Substitutions in a minibinder against a bacterial ankyrin repeat domain-containing protein

The target is a bacterial ankyrin repeat domain-containing protein, with the sequence: MGKKKKNLPKNFDELINVGDISALKEVFTRCELDARGGSSKSTALCFYQVPNELVRWLVEQGADINARDNYRKTPLHKHAMSWCGNTELLLDLVQM

The starting binder has the sequence: SAKAKAVKSLKKAIKAKRKVIREMKKSGPNSKKAKKYFKKFKRNMKKFLKYIQLAGMKKIFPKETVDEVMKEIDNFDPSQMASELSLVEDDDD

Here is the predicted structure of the unmutated complex.
């Protein structure tokens, strides 16, 4: 395998919405763990609907949970202060 | 322990957030109950952030990041949350 891609696939939002963990993990066989996508150039951990199982798996693989998007926001910013943020994800991260 | 207090505070914030969302959908962001639960949400999120710093959990959340979120929470407003809720629940018209 050559160099892994730095950009998430264009359909990553749709993959997140479907929630198929195997399909989501497959993305990271082709992309870097910290690959970026969406209008904010966010890592997967910043997507509001990201399944908690994927988050745990990415962290276990060594993903940077403090990567900043184009607005200098980290997953903590996104999930602590937004209606759509996954505050339960923060609970999982603290307890790991 | 500080970690246990962080977990407890975050659980209270989660519960308060659910109540804010319920009241905002029922009565809008200017509801007295929504504002009350929103203050409780903010208070418990600040406690969570304080306790993760006291617990030395910099490996998970760096001090700089925690300080930024702590500062931004002080300015977090119920109308800002209502606007985000509309953006996520409703597509662009």
């Amino acid at each position: 395998m050559g160099k892994k891609k730095k950009n998430l696939p264009k359909n990553f939002d749709e993959l997140i919405n479907v929630g198929d963990i195997s399909a989501l993990k497959e993305v990271f066989t082709r992309c870097e763990l910290d690959a970026r996508g969406g209008s904010s150039k966010s890592t997967a951990l910043c997507f509001y609907q990201v399944p908690n199982e994927l988050v745990r798996w990415l962290v276990e693989q060594g993903a940077d949970i403090n990567a900043r998007d184009n607005y200098r926001k980290t997953p903590l910013h996104k999930h602590a202060m937004s209606w759509c943020g996954n505050t339960e994800l923060l609970l999982d991260l603290v307890q790991m | 322990s500080a970690k246990a207090k962080a977990v407890k505070s975050l659980k209270k914030a989660i519960k308060a957030k659910r109540k804010v969302i319920r009241e905002m959908k029922k009565s809008g962001p200017n509801s007295k109950k929504a504002k009350k639960y929103f203050k409780k949400f903010k208070r418990n999120m600040k406690k969570f952030l304080k306790y993760i710093q006291l617990a030395g959990m910099k490996k998970i959340f760096p001090k700089e990041t925690v300080d930024e979120v702590m500062k931004e929470i002080d300015n977090f407003d119920p109308s800002q949350m209502a606007s985000e809720l509309s953006l996520v629940e409703d597509d662009d018209d």

Every structure and every effect on binding described here is a computational prediction rather than a measurement.

The first design introduces F61M+E84D into the starting binder, which serves as the parent, the best design so far. Under these substitutions, predicted affinity moves downward, and the parent is kept. In the loop after the binder's second helix, F61 lies against target L76 and L93, whereas methionine reaches only L76. In the fourth helix, E84 hydrogen-bonds to target S82 and the backbone of target W83, and the shorter aspartate keeps only a nonbonded contact with W83. Either loss could contribute.

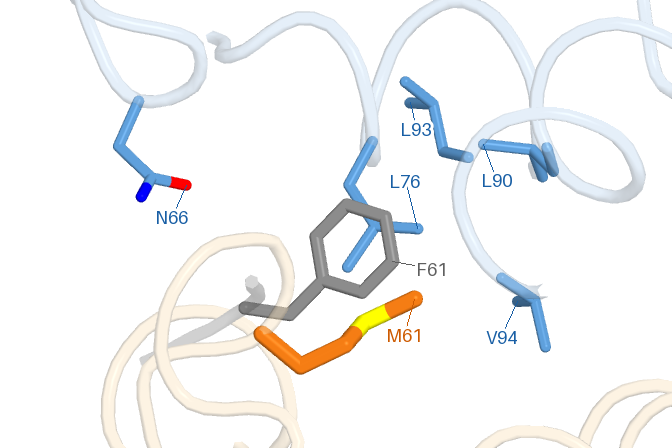
F61M is shown with target N66, L76, L90, L93 and V94, with the old side chain gray, the new one orange and target residues blue. Each close-up shows one of several predicted models, with close polar atoms joined by dashes; the text goes by what most predictions agree on, which may be fewer bonds.

The R18K+E84D change seems, in the model, to do essentially nothing, so the parent stays. Lysine at binder position 18, in the first helix, preserves the salt bridge that arginine makes with target E88. D84 again gives up the glutamate's hydrogen bonds, this time without evident cost, which suggests that F61M was the more damaging substitution in the previous design.

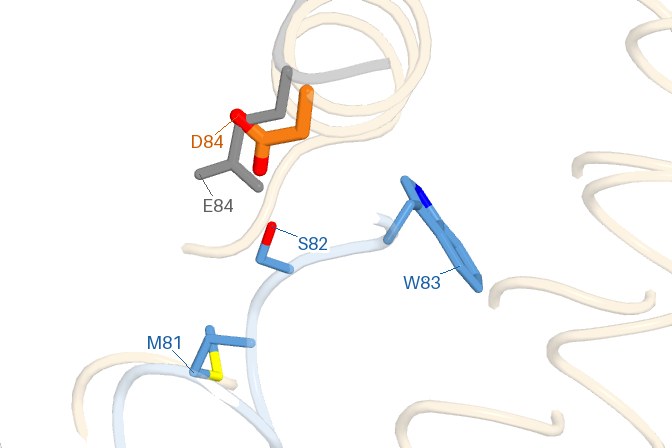
E84D is shown beside target M81, S82 and W83.

The thing to know about I73W+E84W is that it leaves the predicted interaction with the target about where it was. In the binder's third helix, W73 retains the isoleucine's contact with target M81 and adds a hydrogen bond to the backbone of target A80. Binder W84 trades the glutamate's hydrogen bonds for one to the backbone of target M81, and lies across target residues 81 to 83. The binder's own M81 meanwhile loses touch with target W83. Gains and losses may cancel, and neither substitution is retained.

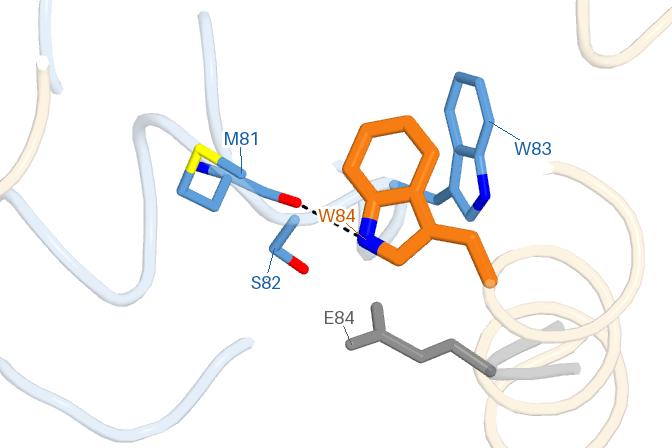
E84W is shown with target M81, S82 and W83, the old binder being laid onto the new pose.

Under L49F+T65V+M81W, the computed affinity of the binder moves upward, and this design becomes the parent. Position 49, in the binder's second helix, exchanges target L76 for A80. V65, in the third helix, touches target T74 and L76 as threonine did, but offers a methyl group in place of a hydroxyl, which plausibly suits the neighboring leucine. In the fourth helix, where methionine met only target W83, the broad ring of W81 also covers target M81 and S82 and hydrogen-bonds to the backbone of the former. The gain cannot be assigned to any one substitution.

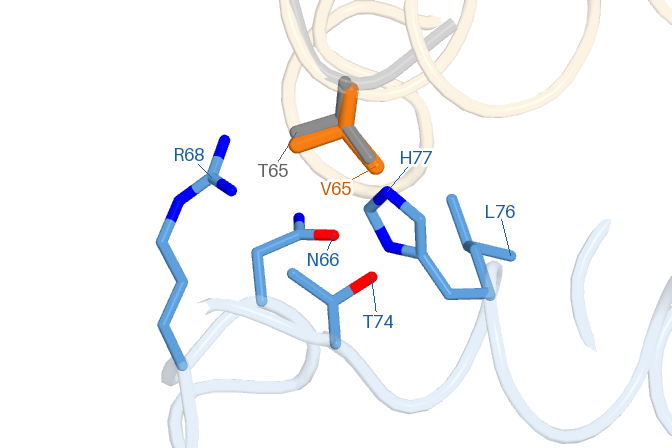
T65V is shown among target N66, R68, T74, L76 and H77.

The E72Q+F76M change is predicted to help, and both substitutions are carried forward into a new parent. In the binder's third helix, Q72 replaces a salt bridge to target K73 with a neutral hydrogen bond and comes against target M81. In the following loop, M76 keeps the phenylalanine's contact with that same methionine. Binder E84 also gains a hydrogen bond to target S82. An uncharged amide and a flexible thioether may fit more easily around the nonpolar target M81, although their effects are not separated.

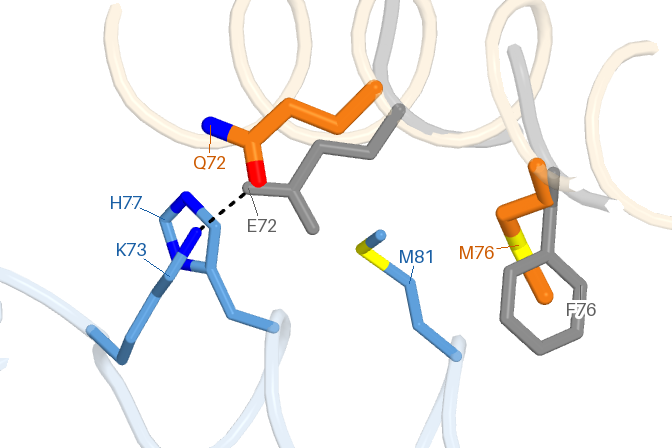
E72Q and F76M are shown with target K73, H77 and M81.

The main point about K17H is that it leaves the modelled interaction much as it is, and lysine is retained. From the binder's first helix, K17 hydrogen-bonds to the backbone of target S82, W83 and G85 and to T87, as befits an ammonium group facing a loop's carbonyls. Histidine keeps the bonds to W83 and T87 and rests against the threonine. The full network is apparently dispensable when a polar side chain preserves part of it.

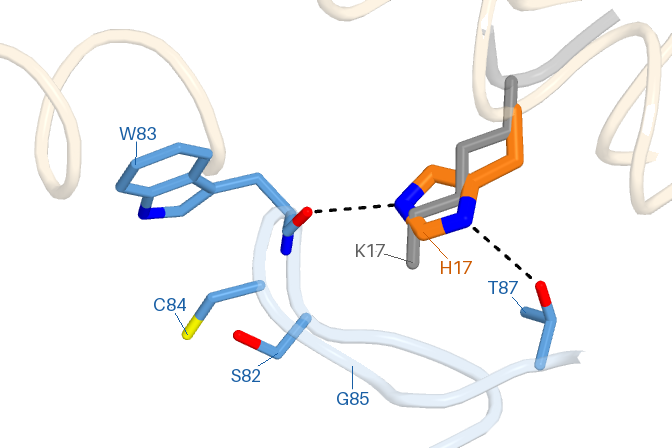
K17H is shown with target S82, W83, C84, G85 and T87.

Under K3F+F61L+L85M, predicted affinity falls steeply, and the parent is unchanged. F3, near the binder's amino terminus, adds target Q95 to the lysine's contact with V94, and binder M85 touches target W83 just as leucine did. The conspicuous loss is at binder position 61, where phenylalanine spans target L76, L93 and V94 but leucine reaches only L76. Binder F48 also leaves target L90, and binder F49 moves from target A80 to L76. As with F61M, a nonaromatic side chain seems unable to bridge this hydrophobic patch, though the other substitutions may share the blame.

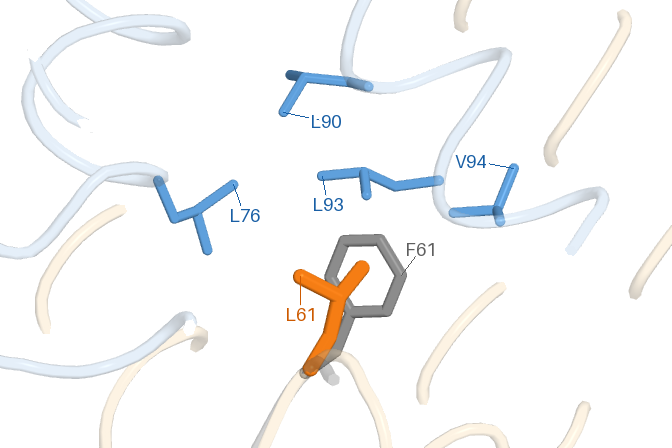
F61L is shown with target L76, L90, L93 and V94.

The E84K change appears to make no real difference to predicted binding and is not adopted. The lysine stays against target W83 but forms neither the glutamate's hydrogen bond to target S82 nor its bond to the W83 backbone. Since even a charge reversal is tolerated, binder position 84 probably contributes little through charge or hydrogen bonding.

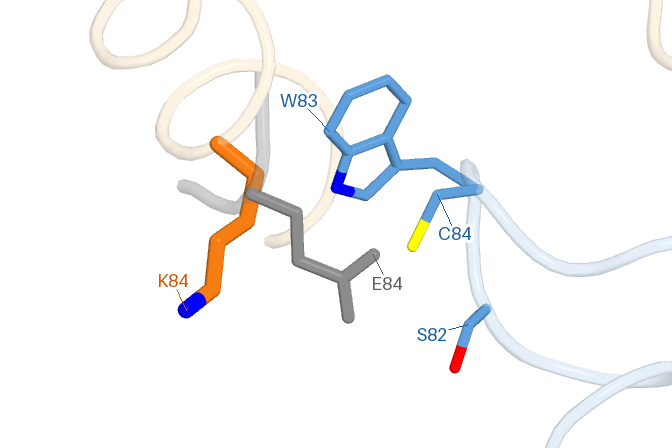
E84K is shown beside target S82, W83 and C84.

What matters about F49M+F61L+E84F is that it greatly weakens the computed interaction, so the parent stands. The binder shifts on the target. Its M49 gives up target A80 and only grazes C84, its L61 again loses target L93 and V94, and its F84 lies against target M81, C84 and G85 without the former hydrogen bonds. Binder M45 also leaves target A80, and a new salt bridge from binder K17 to target E88 does not compensate. Removing both aromatic rings, at 49 and 61, may deprive the binder of the support that fixes its position.

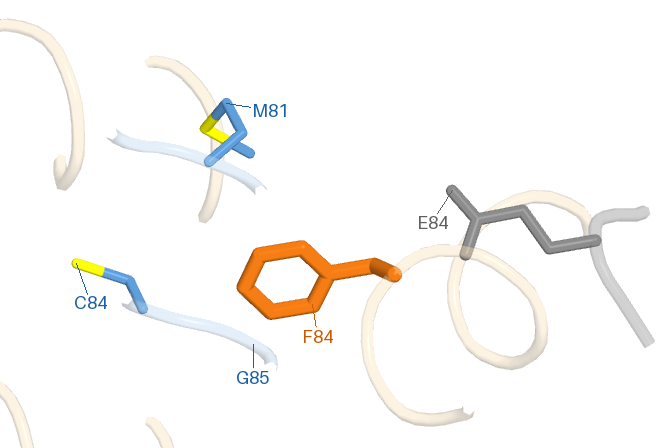
E84F is shown with target M81, C84 and G85, the old binder being laid onto the new pose.

Under I21L+M76W, the affinity is expected to decline, and the design is set aside. Leucine at position 21 in the binder's first helix touches target W83 as isoleucine did, and binder W76 still meets target M81. However, the hydrogen bond from binder Q72 to target K73 disappears, perhaps because the bulky indole disturbs its neighbor.

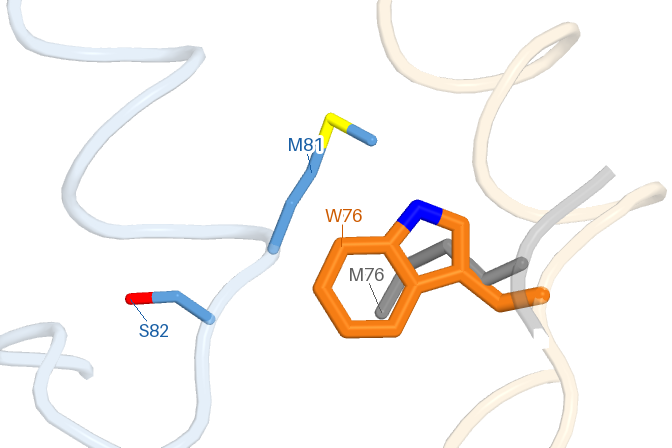
M76W is shown beside target M81 and S82.

The F49Y+E84M change seems to hurt predicted binding severely, and the parent is kept. Binder Y49 makes only marginal contact with target A80 and L90, and binder M84 merely brushes target residues 81 to 83. Binder M45 loses target A80, and binder K17 loses its bonds to the backbone of target S82 and G85. Because position 84 has accepted quite different residues, suspicion falls on the tyrosine, whose hydroxyl would be poorly accommodated in a nonpolar site, but no design tests it alone.

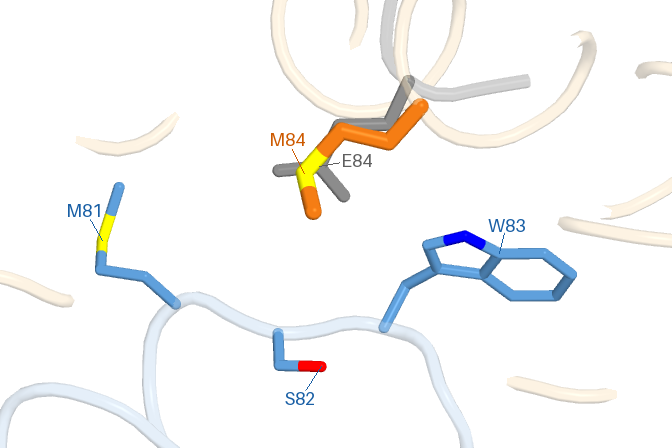
E84M is shown with target M81, S82 and W83, the old binder being laid onto the new pose.

The thing to note about R18V+V65E+V69R is that it sharply weakens the modelled interaction, and none of it is carried forward. Binder V18 cannot make the salt bridge to target E88. Binder E65 gains a salt bridge to target R68 and a hydrogen bond to T74 but remains against L76, while binder R69 inherits the valine's neighbors, target L76, H77 and M81. Binder E68 loses its hold on target H77. The cost of placing charges against nonpolar side chains, together with the lost ion pair, probably outweighs the new polar contacts.

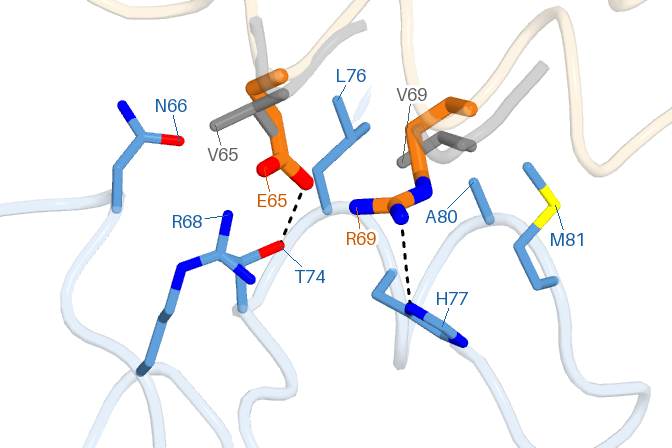
V65E and V69R are shown with target N66, R68, T74, L76, H77, A80 and M81.

Under W81Y, computed affinity moves downward, so the tryptophan stays. The binder's tyrosine keeps contact with target W83 but loses target M81 and S82, including the backbone hydrogen bond. Binder V20 and F38 come against target W83 without making up the deficit. Aromatic character alone is apparently insufficient here, and the size or shape of the indole may matter.

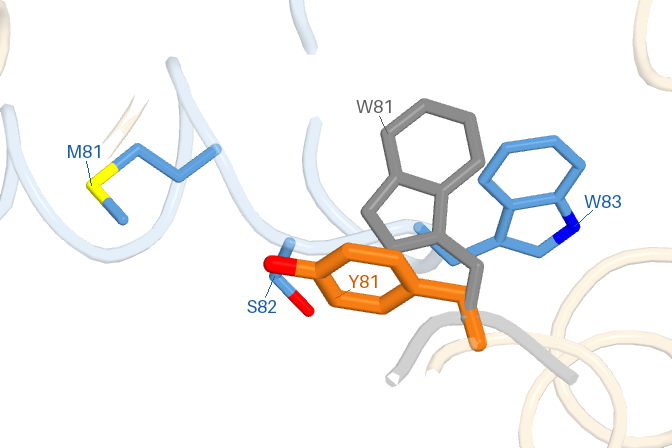
W81Y is shown beside target M81, S82 and W83.

The M76W change, now made alone, is predicted to hurt and is not kept. The binder's tryptophan touches target A80 as well as M81, yet the bond between binder Q72 and target K73 is lost once more. This substitution could therefore account for the result of I21L+M76W, and it suggests that a large, rigid ring fits here less well than methionine, despite reaching more of the target.

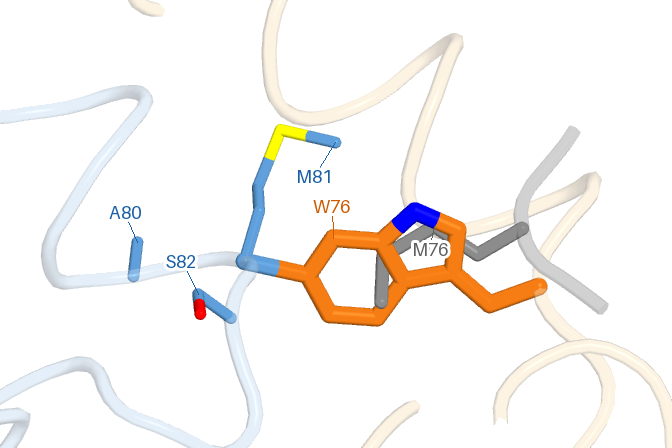
M76W is shown with target A80, M81 and S82.

The point about V65P+M76V+W81S is that it weakens the predicted interaction, leaving the parent in place. Binder P65 keeps target T74 but loses L76, and proline may also strain the start of the third helix. Binder V76 scarcely reaches target M81. Binder S81 touches and hydrogen-bonds to target W83 but no longer covers target M81 or S82. Each substitution withdraws some packing, and their individual costs are unresolved.

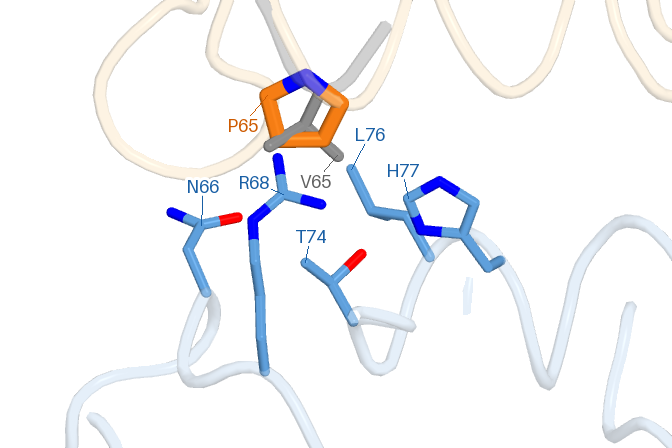
V65P is shown among target N66, R68, T74, L76 and H77.

Under Y37K+I52A+W81N, the modelled affinity drops, and the parent again stands. Position 37, in the binder's second helix, has no persistent contact with the target as either residue. Further along that helix, A52 is too short to reach target V94 as isoleucine did. Binder N81, like the tyrosine before it, retains only target W83. The losses at 52 and 81 are the likelier causes.

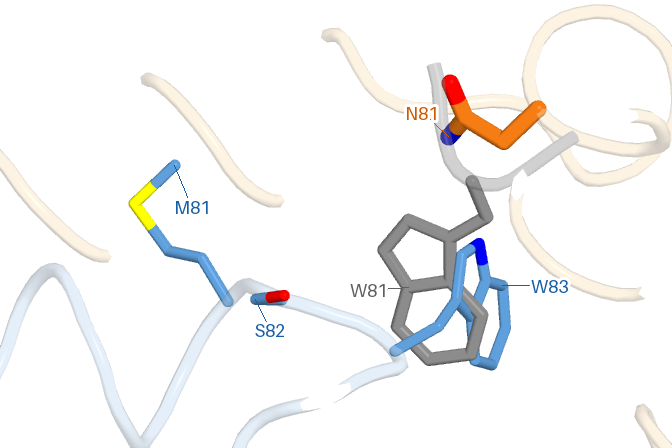
W81N is shown beside target M81, S82 and W83.

The V65A change seems to hurt predicted binding, and valine is retained. Where the binder's valine sits firmly against target T74 and L76, alanine only skims these residues and the nearby N66 and H77. With no other substitution present, the result suggests that this site needs more nonpolar bulk than a methyl group supplies.

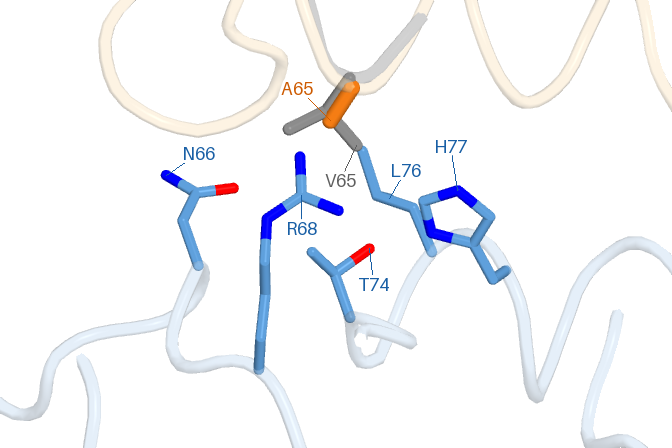
V65A is shown among target N66, R68, T74, L76 and H77.

The thing to know about F38A is that it strengthens the predicted interaction with the target, and this design becomes the parent. F38, in the binder's second helix, has no lasting contact with the target, whereas the smaller alanine touches target W83. Binder V20 and F41 also close around W83, and binder K59 gains a backbone hydrogen bond to target N66. Binder I21 loses target W83, and binder W81 gives up target S82 and its bond to target M81. Removing the ring may let the target's tryptophan settle between the binder's first two helices. Similar contacts appeared in less favorable designs, however, so they do not fully explain the gain.

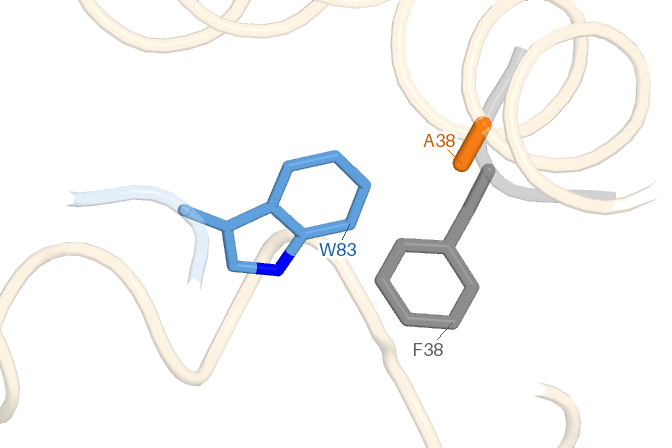
F38A is shown beside target W83.

The best design overall carries F38A+L49F+T65V+E72Q+F76M+M81W. It is predicted to bind far better than the starting binder, with a confidently modelled interface, and its sequence is: SAKAKAVKSLKKAIKAKRKVIREMKKSGPNSKKAKKYAKKFKRNMKKFFKYIQLAGMKKIFPKEVVDEVMKQIDNMDPSQWASELSLVEDDDD

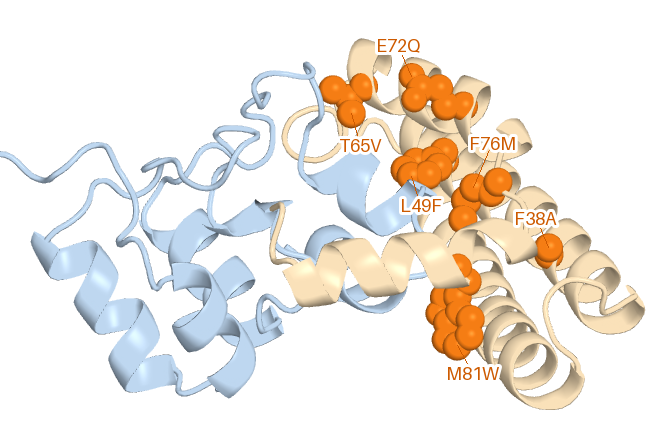
The whole final complex is shown with the target pale blue, the binder pale orange and the side chains that differ from the start as orange spheres.

The predictions favor a binder that covers the target's hydrophobic surface and makes room for its W83. Around that tryptophan, they prefer a small residue at binder position 38 and tryptophan at 81, with V20 and F41 completing the site. Against target A80, L76, L93 and V94, they favor phenylalanine at binder positions 49 and 61, supported by I52, although these were only varied alongside other positions. Valine suits binder positions 65 and 69 over target L76, and Q72 with a flexible M76 suits the surroundings of target K73 and M81.

Polar positions appear more forgiving. Binder position 17 accepts lysine or histidine against the target loop bearing W83, position 18 accepts either arginine or lysine opposite target E88, and position 84 tolerates acidic, basic and tryptophan side chains. The predictions argue against shrinking residue 65 or 81 and against tryptophan at 76. Less directly, they also disfavor replacing either phenylalanine at 49 or 61, and placing charges over target L76, even where a new salt bridge results.